# Minibinder replacements at the surface of D-ribose pyranase

The target is bacterial D-ribose pyranase.

Target sequence: MLKNISSVLSPDLLWCLASMGHAERLVLVDRNFPAHEVARHTSTGRLIELAGLDIPQAARAILSVMPLDDFVSAPVARMEVVGEPDRLLPMQAEVLDIACEAEGRQVGMDSLERFAFYEAAKKGFAVVRTSEFRPYGCFLLQMGVIFDRRAES

Starting binder, the first reference: SAESQALLALIEAMLGALEEAKQLHEGKDEVMEKEFAERLEAAEGAGDEEATKEVKRERSEHRREARSQMTLIEQLTAALEQRRRENQ

The predicted pose of the binder on its target:
């Protein structure tokens, strides 16, 4: 049960999270990502600024309210380090840990080559840009479903 | 205080955003349900048992997803309404 909604989750971001359908992806990126270019191709055309936050802070706030898709093994994707597809940076590992904690289960994380990441992001719902200055702080978060016990009867 | 007024204003903006999302969801759901009803009538009228089963399956999937979106909105709304009460 949600007891406290972070003020980080601005009205625009909450609108996006409430409007996203199952399997749609939210694009969460660092300050060096071409966010304006990518955002205009997304379903909403929206670029949401989370100024003053790094990626783990933003991911924690978002995933505190956003369910991840449990119909796929990897509802999270990261941008891979150029030339090092298997390398997992500490920040990227932290995002994965946050996702697992929020879901209460092990979730997978895909690794996407830079241009493949751009193409996947352009098909996303909206772009969230943080003040993260570390490179490769770029993720896709895939919306899941919420189980409602009253709706099952 | 000025701080309490700022928090309440933010909460009201958040509730407004959720109400907007809810209205869009409800409108989309209404359109989808009408489309399913028309498709189901056509499939049943044609005696097409496989098409009928497919429409019913798609409708069930849509309804589960629509309930999930509404559940998220309801949870967020309830949390924000509680915060508003505590700060008035």
């Amino acid at each position: 049960m949600l007891k406290n909604i972070s003020s980080v989750l601005s009205p625009d971001l909450l609108w996006c999270l409430a409007s996203m359908g199952h399997a749609e992806r939210l694009v969460l990126v660092d300050r060096n990502f071409p966010a304006h270019e990518v955002a205009r191709h997304t379903s909403t055309g929206r670029l949401i600024e989370l100024a003053g936050l790094d990626i783990p802070q933003a991911a924690r706030a978002i995933l505190s309210v956003m369910p991840l898709d449990d119909f796929v093994s990897a509802p999270v994707a990261r941008m891979e380090v150029v030339g090092e597809p298997d390398r997992l940076l500490p920040m990227q590992a932290e995002v994965l840990d946050i996702a697992c904690e929020a879901e209460g289960r092990q979730v997978g994380m895909d690794s996407l080559e830079r241009f493949a990441f751009y193409e996947a992001a352009k098909k996303g719902f909206a772009v969230v840009r943080t003040s993260e200055f570390r490179p490769y702080g770029c993720f896709l978060l895939q919306m899941g479903v919420i189980f409602d016990r009253r709706a099952e009867s | 205080s000025a701080e309490s007024q700022a928090l309440l204003a933010l909460i009201e903006a958040m509730l407004g955003a959720l109400e907007e999302a809810k209205q869009l969801h409800e409108g989309k759901d209404e359109v989808m349900e009408k489309e399913f009803a028309e498709r189901l009538e056509a499939a049943e009228g044609a005696g097409d048992e496989e098409a009928t089963k497919e429409v019913k399956r798609e409708r069930s999937e849509h309804r589960r997803e629509a309930r999930s979106q509404m559940t998220l909105i309801e949870q967020l709304t309830a949390a924000l309404e509680q915060r508003r009460r505590e700060n008035q």

All structures and binding effects here are computed predictions, so experiments could disagree.

## Contacts along the two binder helices

A17E makes predicted binding much weaker. In the reference, this small helix 1 alanine rests against target P11, whereas the glutamate variant cannot be placed reliably on the target. A longer, charged side chain probably fits poorly against the nonpolar proline ring.

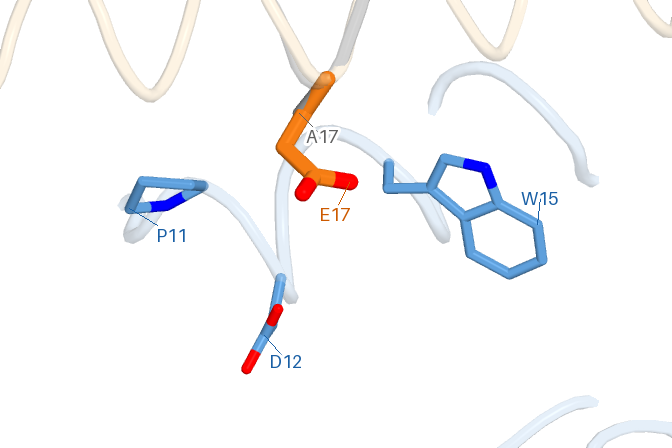
A17E overlaid on the reference pose, with the old side chain gray, the new one orange and target P11, D12 and W15 blue. Dashes in these pictures mark polar contacts in a single prediction; the text counts only contacts that most of the models share.

With E65D, the modelled interaction gets much stronger, and this variant becomes the reference. Either acid on helix 2 touches target H22 and hydrogen bonds to it, but binder R64 now also meets target F71. Aspartate is one methylene shorter and may hold the histidine with less flexibility or better spacing.

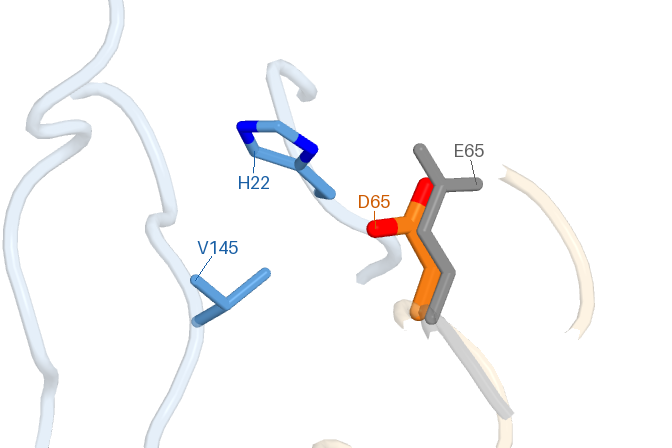
E65D beside target H22 and V145.

L76R is predicted to be strongly deleterious. The helix 2 leucine lies against target I5 and V65, and no dependable binding arrangement emerges with arginine. This hydrophobic patch likely offers little to compensate for burying a charge.

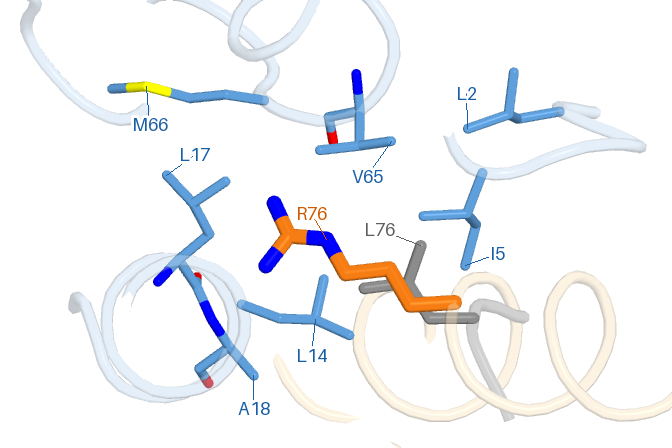
L76R overlaid on the reference pose, near target L2, I5, L14 and V65.

The modelled interface deteriorates sharply with E20F. Both the old glutamate and the new phenylalanine contact target W15 from helix 1. Pairing aromatic rings sounds attractive, and the contacts do not explain the loss.

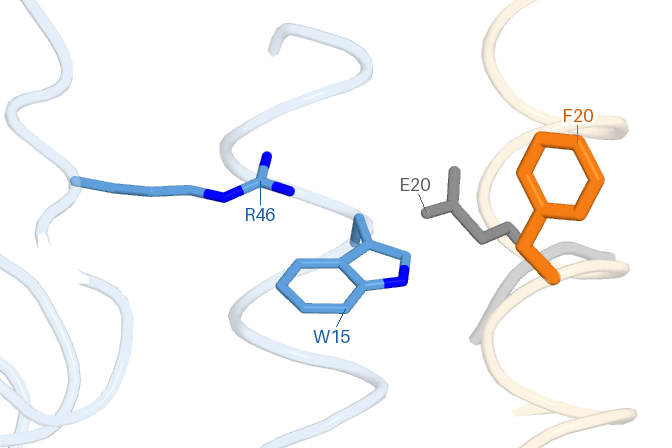
E20F with target W15 and R46.

For Q69Y, predicted binding is far weaker. The helix 2 glutamine hydrogen bonds to the backbone of target A18 and S19, while the tyrosine variant has no trustworthy placement. A bulky, rigid ring presumably cannot reproduce the amide's close approach to that backbone.

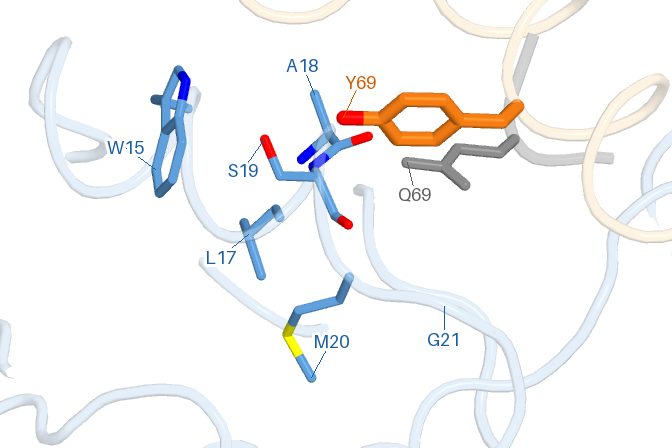
Q69Y overlaid on the reference pose, near target A18, S19 and M20.

## Around the target's N-terminal loop and adjoining helix

M14Q improves the modelled interface and is carried forward alongside E65D. Glutamine preserves the contacts that methionine makes from helix 1 with target P11 and L14, and adds a hydrogen bond to the backbone of target L9. Binder Q75 also gains contact with target L2. The likely advantage is a side chain of similar reach whose tip can satisfy a polar backbone group.

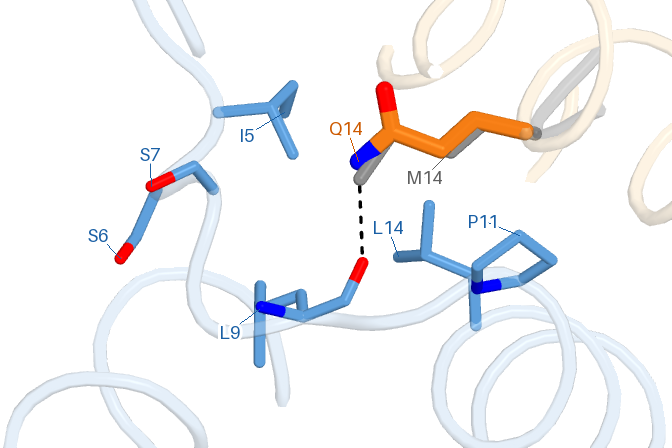
M14Q among target L9, P11 and L14.

Q75W is predicted to be neutral, so the reference stays. Tryptophan touches target L2 from helix 2, as glutamine does, while binder L76 loses contact with target L14. The larger nonpolar surface brings no evident net gain.

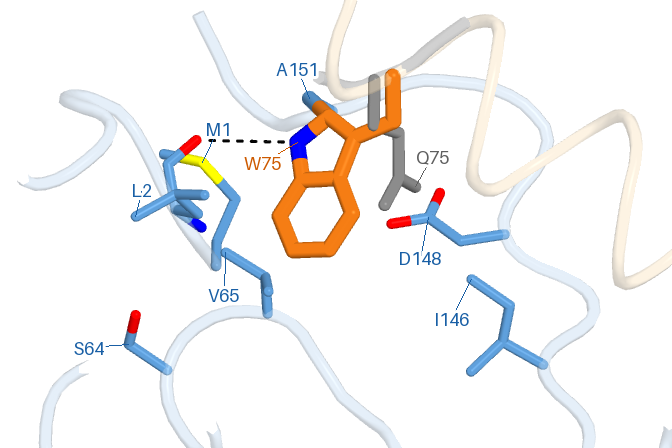
Q75W with target L2, V65 and I146.

Q75R leaves predicted binding about the same. Arginine gives up the contact with target L2 and only grazes target I146, which suggests that the glutamine's contact contributes little.

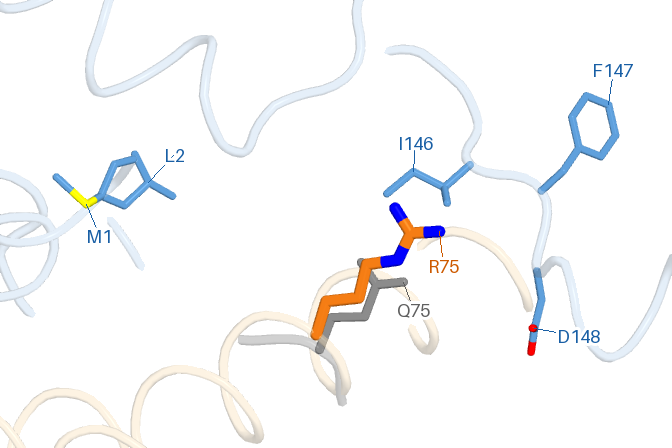
Q75R near target L2, I146 and D148.

With A21I, the modelled interaction gets much weaker. Alanine on helix 1 touches target A18, and isoleucine extends to target W15 and S19 as well. Binder H25 gains contacts with target A18 and S19, but binder Q69 trades its backbone hydrogen bond at target A18 for one at M20. Binder D65 also loses its bond to target H22, and binder R64 leaves target F71. The branched side chain seems to shift the binder, making local contacts at the expense of more valuable ones.

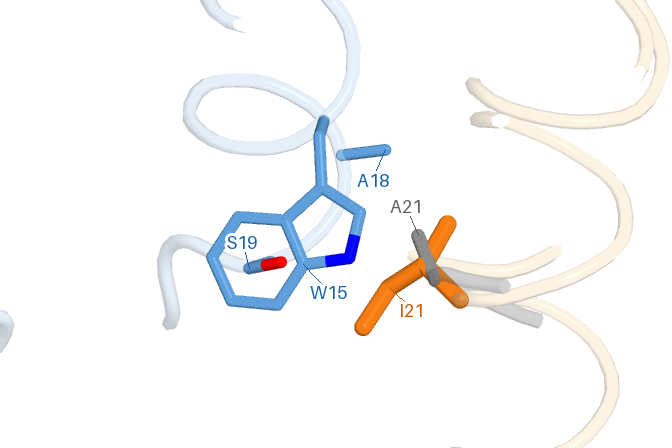
A21I beside target W15, A18 and S19.

R83Q is predicted to be beneficial and joins the reference. Like arginine, glutamine hydrogen bonds to the backbone of target I5 from the far end of helix 2, but it also nestles against target N4 and I5. The shorter, neutral side chain may fit this loop more closely.

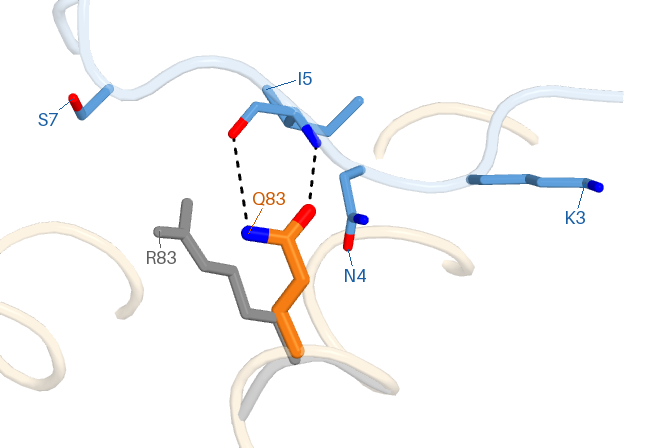
R83Q with target K3, N4 and I5.

## The flanks of helix 1

The modelled interface is essentially unchanged by E20D. Glutamate only brushes target W15 in the current reference, and aspartate does the same. With so little contact, the length of the acid appears unimportant.

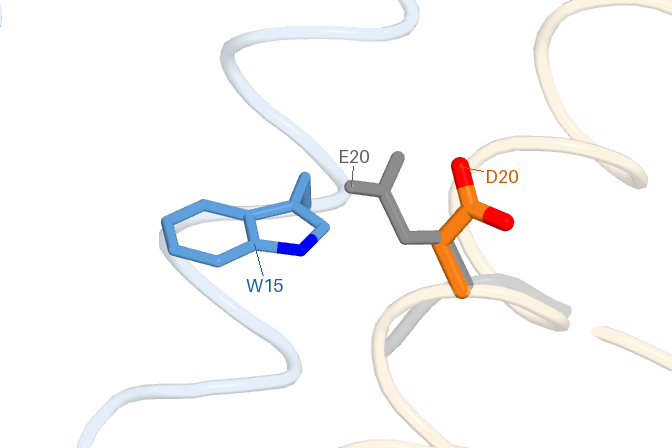
E20D beside target W15.

L10F has little effect on predicted binding. Phenylalanine retains leucine's contacts with target S7 and P11 and also reaches target S10. The ring is accommodated, though a small polar serine probably offers it little hydrophobic reward.

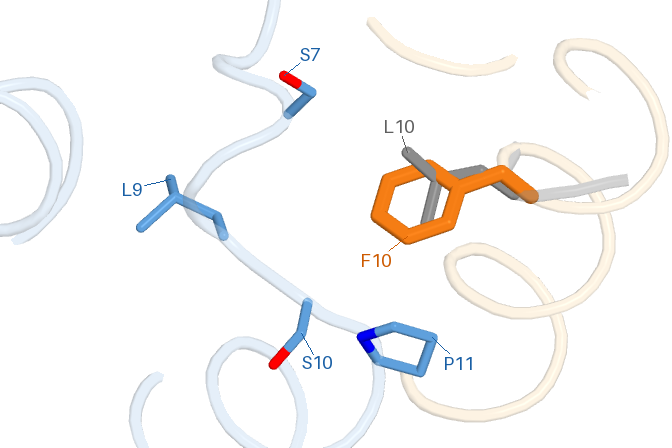
L10F near target S7, S10 and P11.

L24D is predicted to be neutral. Leucine leans against target W15, whereas aspartate hardly reaches it. This nonpolar contact therefore looks dispensable, although the reference keeps its leucine.

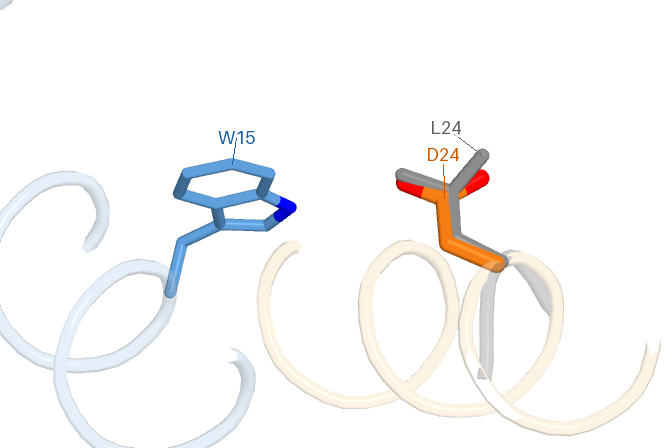
L24D with target W15.

## The target's C-terminal loop and the interface rim

With L72M, the modelled interaction holds steady. Leucine on helix 2 contacts target I146, and methionine additionally reaches target L17, V65, P67 and M143. The cost of ordering a more flexible side chain may offset the broader packing.

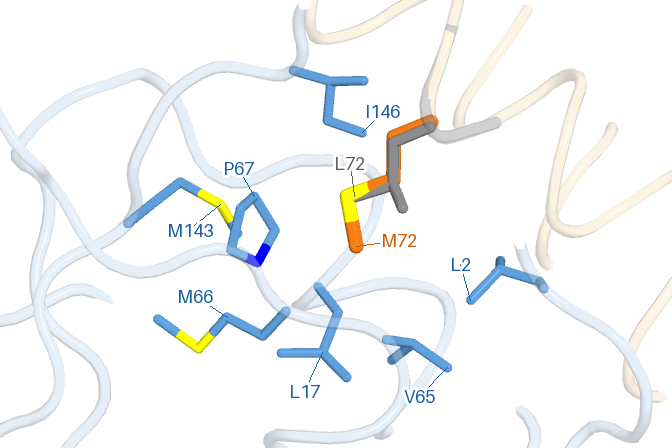
L72M among target L17, V65, P67, M143 and I146.

Q75W, now on the reference containing R83Q, again leaves predicted binding about level. This time the tryptophan exchanges glutamine's contact with target L2 for target I146 and R150. Neither placement of the ring offers a clear advantage.

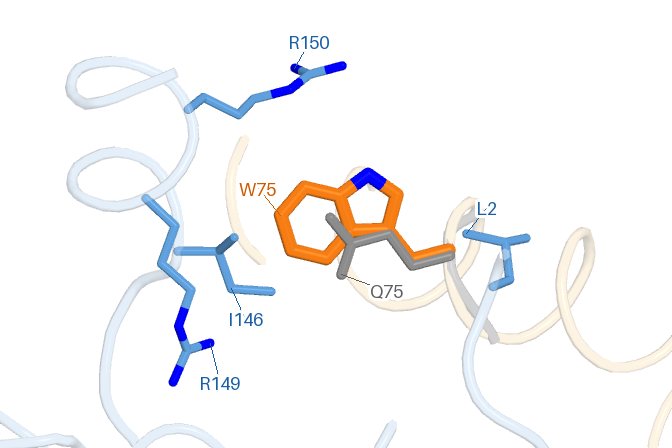
Q75W near target L2, I146 and R150.

L10D makes no appreciable difference to the modelled interface. Leucine's contacts with target S7 and P11 disappear, and aspartate finds no consistent partner. Since both an aromatic ring and an acid are tolerated, this helix 1 position probably carries little of the interaction.

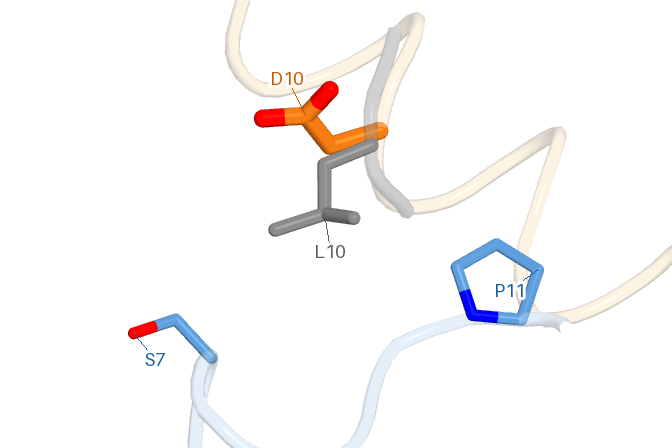
L10D beside target S7 and P11.

S68V weakens predicted binding. Serine on helix 2 touches target V145 and I146 and hydrogen bonds to the I146 backbone, while valine keeps only the V145 contact. Binder R64 and D65 also lose their hydrogen bonds to target H22, and R64 parts from target F71. The small hydroxyl likely helps align this whole stretch, which a branched hydrocarbon cannot do in the same way.

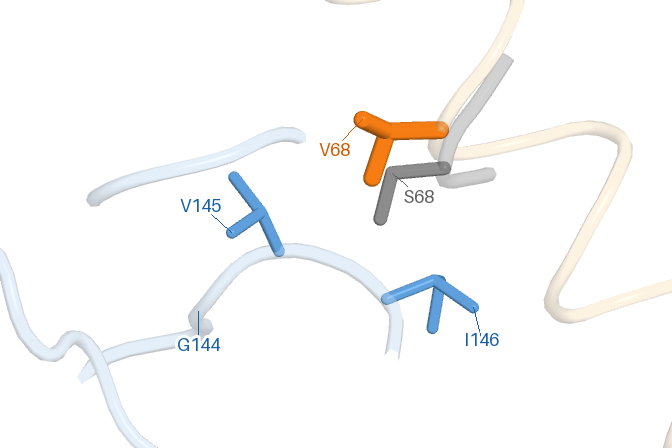
S68V with target G144, V145 and I146.

On the current reference, Q75R is again predicted to be neutral. Arginine touches target M1 in place of L2, and binder R64 loses its hydrogen bond to target H22. That bond may be less important than the others in its neighbourhood.

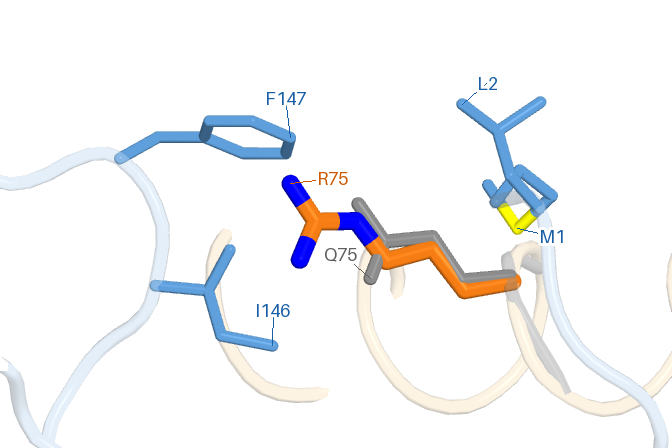
Q75R near target M1, L2 and I146.

## The interface as a whole

The best design carries M14Q+E65D+R83Q. Its predicted binding is much stronger than that of the starting binder, and its interface is modelled with confidence.

Final sequence: SAESQALLALIEAQLGALEEAKQLHEGKDEVMEKEFAERLEAAEGAGDEEATKEVKRERSEHRRDARSQMTLIEQLTAALEQQRRENQ

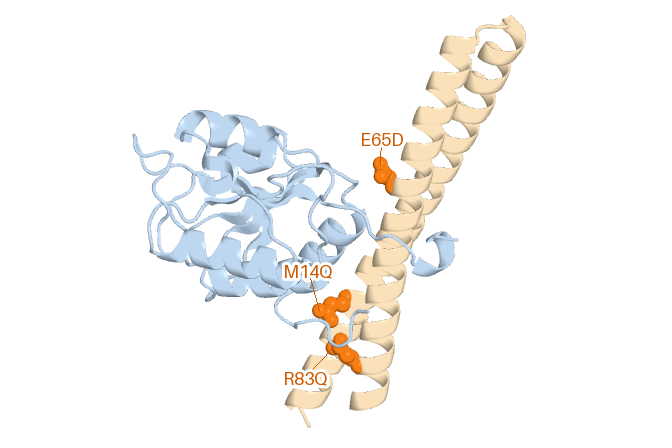
The whole final complex, with the target pale blue, the binder pale orange and the side chains of M14Q+E65D+R83Q as orange spheres.

The predictions favor polar side chains that reach the target's backbone: glutamines at binder positions 14, 69 and 83 for target L9, A18 and I5, respectively, and serine at 68 for target I146. Opposite target H22, they strongly prefer aspartate to glutamate at position 65.

They also favor keeping leucine at binder position 76 against the hydrophobic patch around target V65, and small alanines at 17 and 21 facing target P11 and A18. Binder positions 10, 24, 72 and 75 tolerate the replacements tried, but extra contact there brings no predicted gain.

The choices to avoid are a long charged side chain at 17 or 76, added bulk at 21, an aromatic ring at 20 or 69, and a nonpolar substitute for the hydroxyl at 68.